A patch of exposed hydrophobic side chains, bordered by lysines, glutamates and open stretches of backbone, presents a binder with a chemical problem: it must cover the nonpolar surface without leaving the neighboring polar groups cut off from both water and partners. The site considered here, on a bacterial acetyltransferase domain protein, was of this kind.

Target sequence: MSTFQKNILASYKGIYIRVFDSKKDDIEQLTRVLNKSYKRLADLGFNYLASHQDSSITLERINKALCLVAIRDNKIIGSISYYSPESNKGCNWYNKGNVATIGQFGIHPSYQSMGIGRKLIELVEELAIKEGIEELTLDTAEGASHLIKYYGDKGYRFIEYINWEITNYRSVVLSKKLK

Starting design, a 66-residue helical minibinder: NDEELQEEVYELRKELLTLLLQLKEDDPEIAKKVRKLRALLRSGKITKKEKIEMIKELIEDVKALN

The two are predicted to dock like this:
Amino acid sequence: MSTFQKNILASYKGIYIRVFDSKKDDIEQLTRVLNKSYKRLADLGFNYLASHQDSSITLERINKALCLVAIRDNKIIGSISYYSPESNKGCNWYNKGNVATIGQFGIHPSYQSMGIGRKLIELVEELAIKEGIEELTLDTAEGASHLIKYYGDKGYRFIEYINWEITNYRSVVLSKKLK
Amino acid sequence: NDEELQEEVYELRKELLTLLLQLKEDDPEIAKKVRKLRALLRSGKITKKEKIEMIKELIEDVKALN
């Protein structure tokens, strides 16, 4: 198998998914995609870090994660970050020994509704299973009803509320039992 | 130094996770080893040098399956 094919995790209608490579990929490009993908939430009044973070924050957040990127025409058009339990902080739920988390999950607005988000989340769910993880968790704004429904339809159930110091909204912790 | 060791831990963990994701089939023995490593990491009972060695060994085990 060629080195190129070893690095491709999925391929779909001219889009492919691979791990973000900090030595070759443009962190500014990833940051712009995240800012754009979270703009709707910011317009609703939720100050998600991804909606306004600069590239130094993006790099800090992905350094502790496995960051997958969706690529089209040599450009990053989406991402998801997977955090294994030893890199988690937060509430009682996050501090359990077998809870992994998702963060920085966004698709460039021009490429939404193409199944890219589904593929990204499926890959990290598969990774969590291979890591022996029981629960894959995220948090999002209590008021982001469209996201709560989106994750609910994928099997992510409400766990608890959390207030992060840096946000202007109360969050809901949503989790999917993996098996 | 300690910061360099921590960065090596992050890089090795990313390598391990990448290899796990590339596995064609689940391997219950690898999954057991990963769970055991994770318990030790959470315990705070091992040094960063020990973490590095344990992750390196597990990487080699996964490579043997690919």

All structures and changes in binding were computed predictions, and none was checked by experiment. Each variant was made from and compared with the baseline, the best design up to that point. Residues belong to the binder unless assigned to the target.

## Variant 1: Leu21Ile

Leu21Ile, in helix 1, ranked about level with the baseline and was not retained. Leucine had rested against target Leu9, Leu68, Leu123 and Leu127, with its backbone hydrogen-bonded to target Lys130. Isoleucine kept those nonpolar partners and added target Leu66, but lost the hydrogen bond. The target's leucine cluster appeared to accept either branching pattern in an aliphatic side chain of this size.

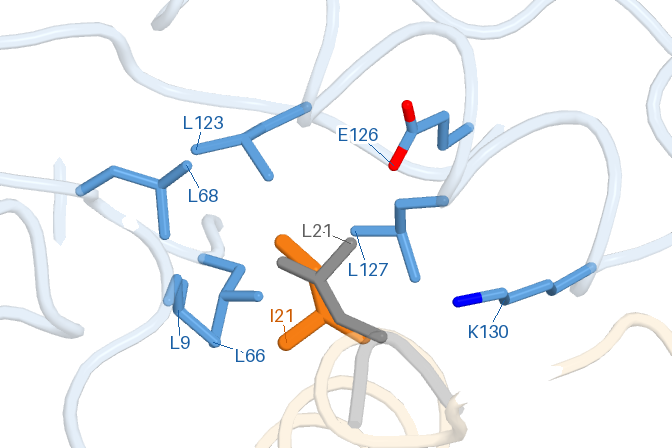
Leu21Ile, with the old side chain in gray, the new one in orange, and target residues including Leu9, Leu66 and Leu127 in blue. These views use one predicted model apiece and draw its polar contacts as dashes; the description keeps to bonds found in a majority of the models.

## Variant 2: Leu17Ser + Leu21Met

Leu17Ser + Leu21Met underperformed in silico and was set aside. In helix 1, Leu17 had covered target Leu66, Tyr82, Leu127 and Glu131, whereas serine only touched Leu127 and hydrogen-bonded to Glu131. Met21 preserved the nonpolar contacts of leucine but not its backbone bond to target Lys130. Reduced hydrophobic coverage at position 17 was a plausible cause, although the two mutations were not separated.

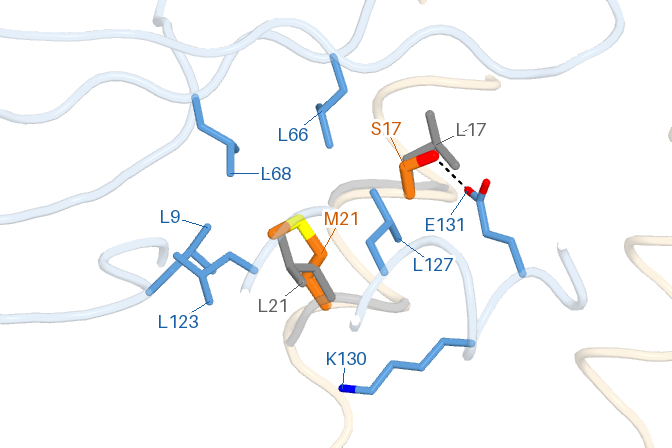
Leu17Ser + Leu21Met beside target Leu9, Leu66, Leu127, Lys130 and Glu131.

## Variant 3: Lys14Asp + Leu21Met

With Lys14Asp + Leu21Met, the design was far less likely to bind, by the model, and the baseline stood. Lys14, in helix 1, had hydrogen-bonded to the backbone of target Asn63 while lying along target Ala65 and Leu66. Aspartate, short and unable to donate that bond, touched only Leu66. Met21 behaved as before, so the larger penalty suggested a role for position 14 without isolating it.

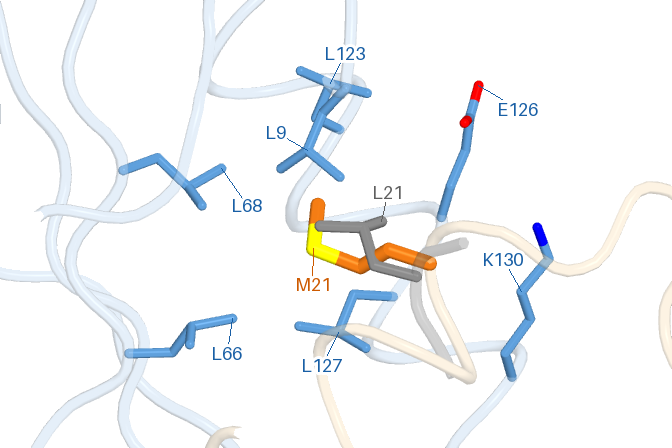
Leu21Met among target Leu9, Leu68, Leu123 and Leu127.

## Variant 4: Leu17Asp

The single mutation Leu17Asp ranked worse and was dropped. Aspartate still met target Leu66 and Leu127, but it lost target Tyr82 and placed its negative charge near that of target Glu131. Charge repulsion and the cost of removing water from a carboxylate probably both counted against it on this largely nonpolar surface.

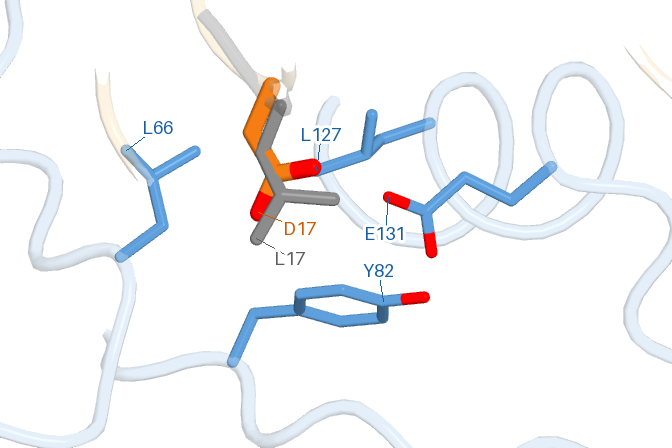
Leu17Asp with target Leu66, Tyr82, Leu127 and Glu131.

## Variant 5: Ala31Gln

Ala31Gln, in helix 2, outperformed the starting design in silico and became the baseline. Alanine had only grazed target Lys130. Glutamine reached far enough to hydrogen-bond to the backbone of target Ile129 and lie against target Gly132, which likely explained the gain. Contacts also shifted elsewhere: Lys14 added a hydrogen bond to target Asn63, while Arg13 and Gln22 lost theirs to target Ser84 and Lys6, respectively.

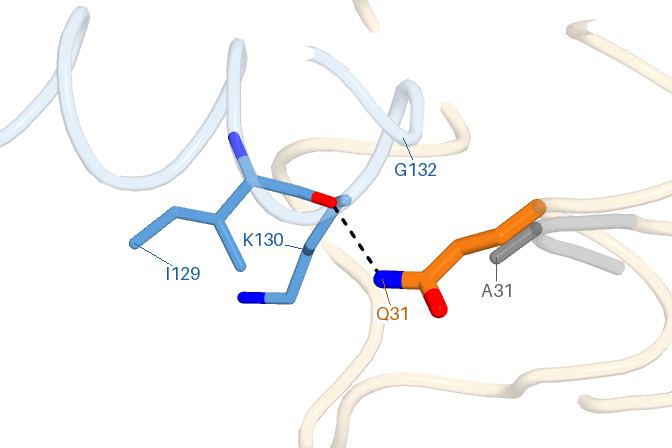
Ala31Gln next to target Ile129, Lys130 and Gly132.

## Variant 6: Leu20Gly + Gln31Asn

Leu20Gly + Gln31Asn ranked far worse, and neither mutation was kept. Leu20, in helix 1, had leaned on target Glu131, whereas glycine offered only a backbone hydrogen bond to target Lys130. Asparagine, one methylene shorter than glutamine, lost the bond to target Ile129 and found no lasting partner. Leu21 also slipped away from target Leu68 and Leu123. Either shortening could have been responsible, and glycine may additionally have loosened the helix.

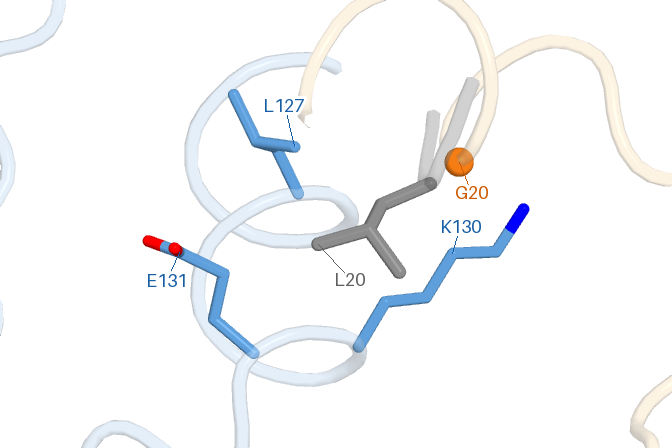
Leu20Gly near target Leu127, Lys130 and Glu131.

## Variant 7: Lys14Arg + Leu20Ile

By the model, Lys14Arg + Leu20Ile was more likely to bind, and both mutations were carried forward with Gln31. Arginine maintained the hydrogen bonds to the side chain and backbone of target Asn63 and extended its packing from target Ala65 onto Leu66. Ile20 contacted target Leu127 and Lys130 as well as Glu131. These conservative substitutions seemed to widen coverage around the hydrophobic patch, but their individual contributions were unresolved.

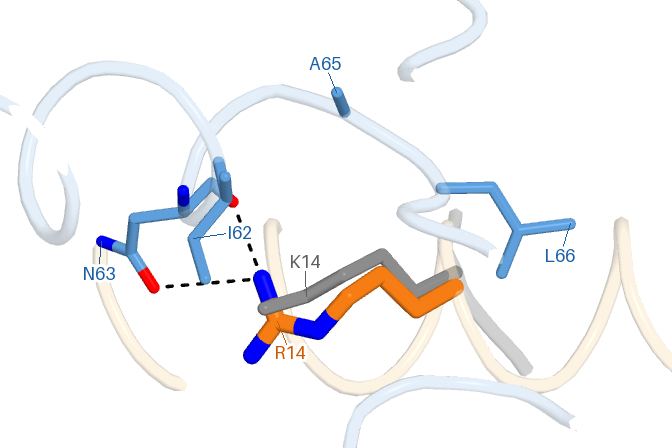
Lys14Arg alongside target Ile62, Asn63, Ala65 and Leu66.

## Variant 8: Arg14His + Leu17Ala

Arg14His + Leu17Ala underperformed by a wide margin in silico and was discarded. Histidine gave up the hydrogen bonds to target Asn63 and bonded to the backbone of target Ala65 instead. Alanine retained target Leu66 and Leu127 but fell short of Tyr82 and Glu131. As with serine and aspartate at position 17, loss of target Tyr82 accompanied a poorer result, though histidine may have shared the responsibility.

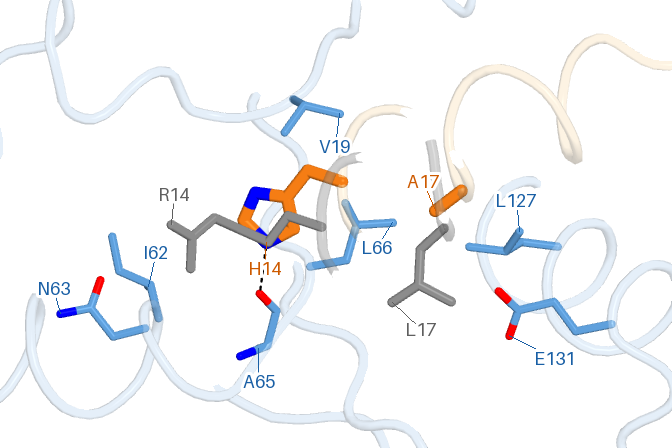
Arg14His + Leu17Ala with target Asn63, Ala65, Leu66, Leu127 and Glu131.

## Variant 9: Gln22Phe + Arg42Phe

Gln22Phe + Arg42Phe left the ranking essentially unchanged, so the baseline remained. In helix 1, Phe22 exchanged a hydrogen bond to the backbone of target Lys6 for contact with target Asn7, while staying on Leu9. In helix 2, Phe42 lost the bond to the backbone of target Asn95 but spread across target Glu86, Lys89, Asn95, Lys96 and Gly97. Added aromatic packing may have offset the lost polar interactions.

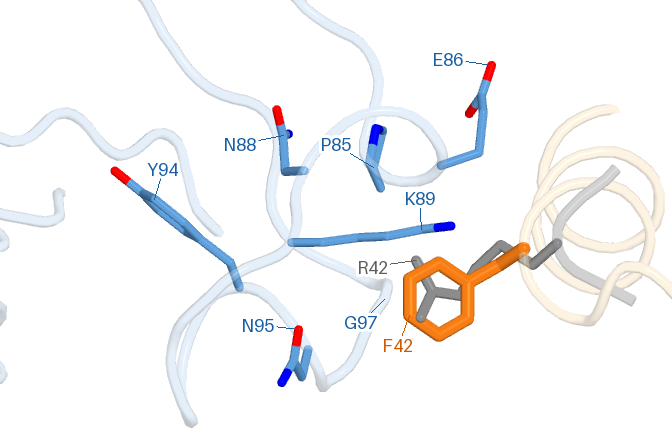
Arg42Phe beside target Glu86, Lys89, Asn95 and Gly97.

## Variant 10: Leu21Tyr + Arg42Lys

The model rated Leu21Tyr + Arg42Lys much less likely to bind, and it was not adopted. Tyrosine met the same target residues as leucine (Leu9, Leu123, Glu126 and Leu127) but lost the backbone bond to target Lys130, and Ile20 parted from target Leu127. Lys42 kept the bond to target Asn95 while losing target Glu86 and Gly97. These losses did not fully explain the size of the drop. A bulky phenol may have fitted the leucine cluster poorly, but it was not tested alone.

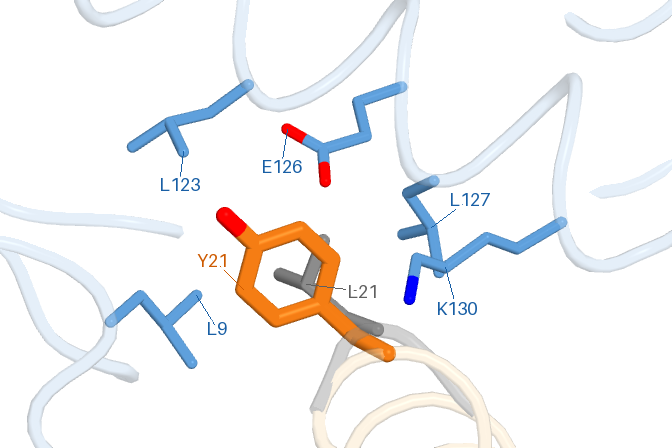
Leu21Tyr among target Leu9, Leu123, Glu126, Leu127 and Lys130.

## Variant 11: Leu23Met

Leu23Met, in the loop after helix 1, performed on a par with the baseline in silico and was not taken forward. Both residues hydrogen-bonded to target Lys130 through their backbone. An interaction made by the main chain would be expected to survive an exchange between similar side chains.

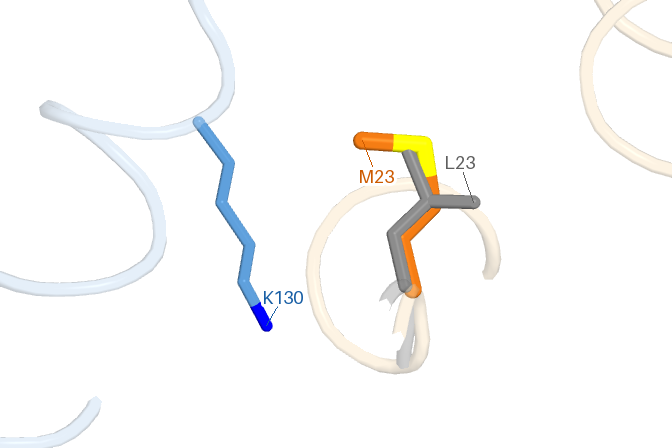
Leu23Met and target Lys130.

## Variant 12: Asp26Pro + Arg38Val

Asp26Pro + Arg38Val ranked better and replaced the baseline. Asp26, in the loop before helix 2, had made only glancing contact with target Ile129 and Lys130, whereas proline settled against Lys130. Val38, in helix 2, touched target Pro85 and Glu86 just as arginine had. Nearby, Arg35 and Arg42 gained hydrogen bonds to the backbone of target Gly132 and Pro85, respectively. Proline may have stiffened the loop, and the compact valine may have let its neighbors approach the target, but neither effect was isolated.

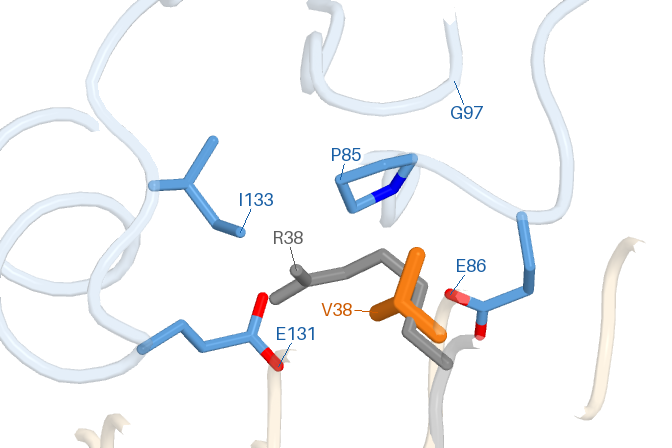
Arg38Val with target Pro85, Glu86, Gly97, Glu131 and Ile133.

## Variant 13: Arg14Tyr

Arg14Tyr was about as likely to bind as the baseline, by the model, and arginine stayed. Tyrosine relinquished the hydrogen bonds to target Asn63, but lay against target Val19, Ala65 and Leu66 and bonded to the backbone of target Phe20. Positive charge therefore seemed dispensable here, provided that the side chain was long enough to combine packing with a hydrogen bond.

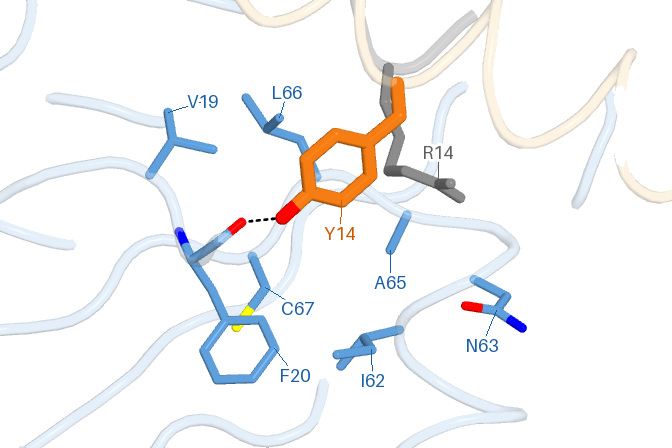
Arg14Tyr near target Val19, Phe20, Asn63, Ala65 and Leu66.

## Variant 14: Glu25Arg + Arg42Ala

Glu25Arg + Arg42Ala ranked much the same as the baseline and was not kept. Loop position 25 only brushed target Lys130, whichever charge it carried. Ala42 retained contact with target Glu86 but lost target Gly97 and the hydrogen bonds to the backbone of target Pro85, Asn88 and Asn95. Unless the mutations compensated for each other, those bonds added little, perhaps because water could satisfy the same groups.

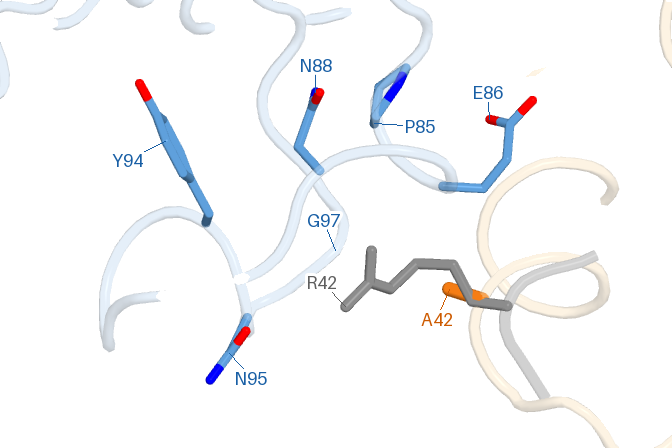
Arg42Ala opposite target Pro85, Glu86, Asn88, Asn95 and Gly97.

## Variant 15: Met54Ile

Met54Ile, in helix 3, made no appreciable difference in silico, and methionine was retained. Neither residue had a persistent contact with the target, consistent with a tolerated hydrophobic exchange away from the interface.

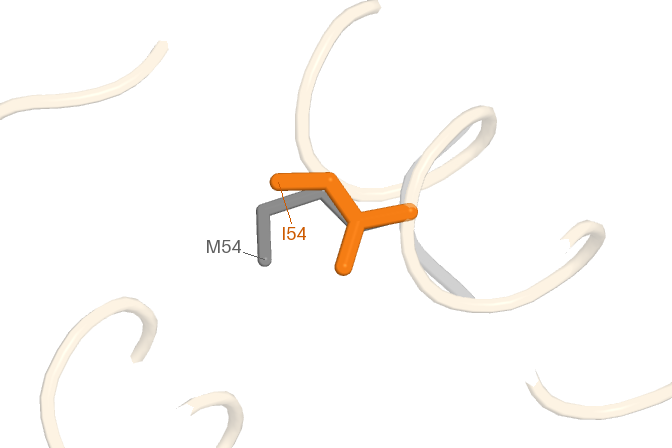
Met54Ile, with no target residue close enough to be drawn.

## Final design and preferences of the site

The best design was variant 12, which carried Lys14Arg + Leu20Ile + Asp26Pro + Ala31Gln + Arg38Val. It ranked far better than the starting design, and its interface was predicted with confidence.

Final sequence: NDEELQEEVYELRRELLTLILQLKEPDPEIQKKVRKLVALLRSGKITKKEKIEMIKELIEDVKALN

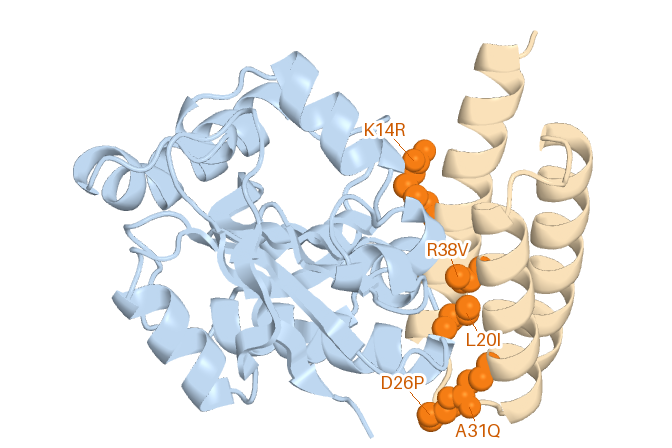
The whole final complex, with the target in pale blue, the binder in pale orange, and side chains that differ from the start as orange spheres.

The predictions favored an aliphatic face on helix 1, with Leu17 over target Leu66, Tyr82 and Leu127, leucine or isoleucine at position 21 in the target's leucine cluster, and Ile20 at its edge. Around this core they favored long side chains able to hydrogen-bond to the target backbone: arginine or tyrosine at position 14 and glutamine at position 31. Pro26 and Val38 were favored as a pair, whereas positions 22, 23, 25, 42 and 54 appeared more permissive.

The predictions argued most directly against aspartate at position 17, next to target Glu131. On the less certain evidence of paired mutations, they also favored avoiding small residues at positions 17 and 20, aspartate or histidine at 14, asparagine at 31 and tyrosine at 21.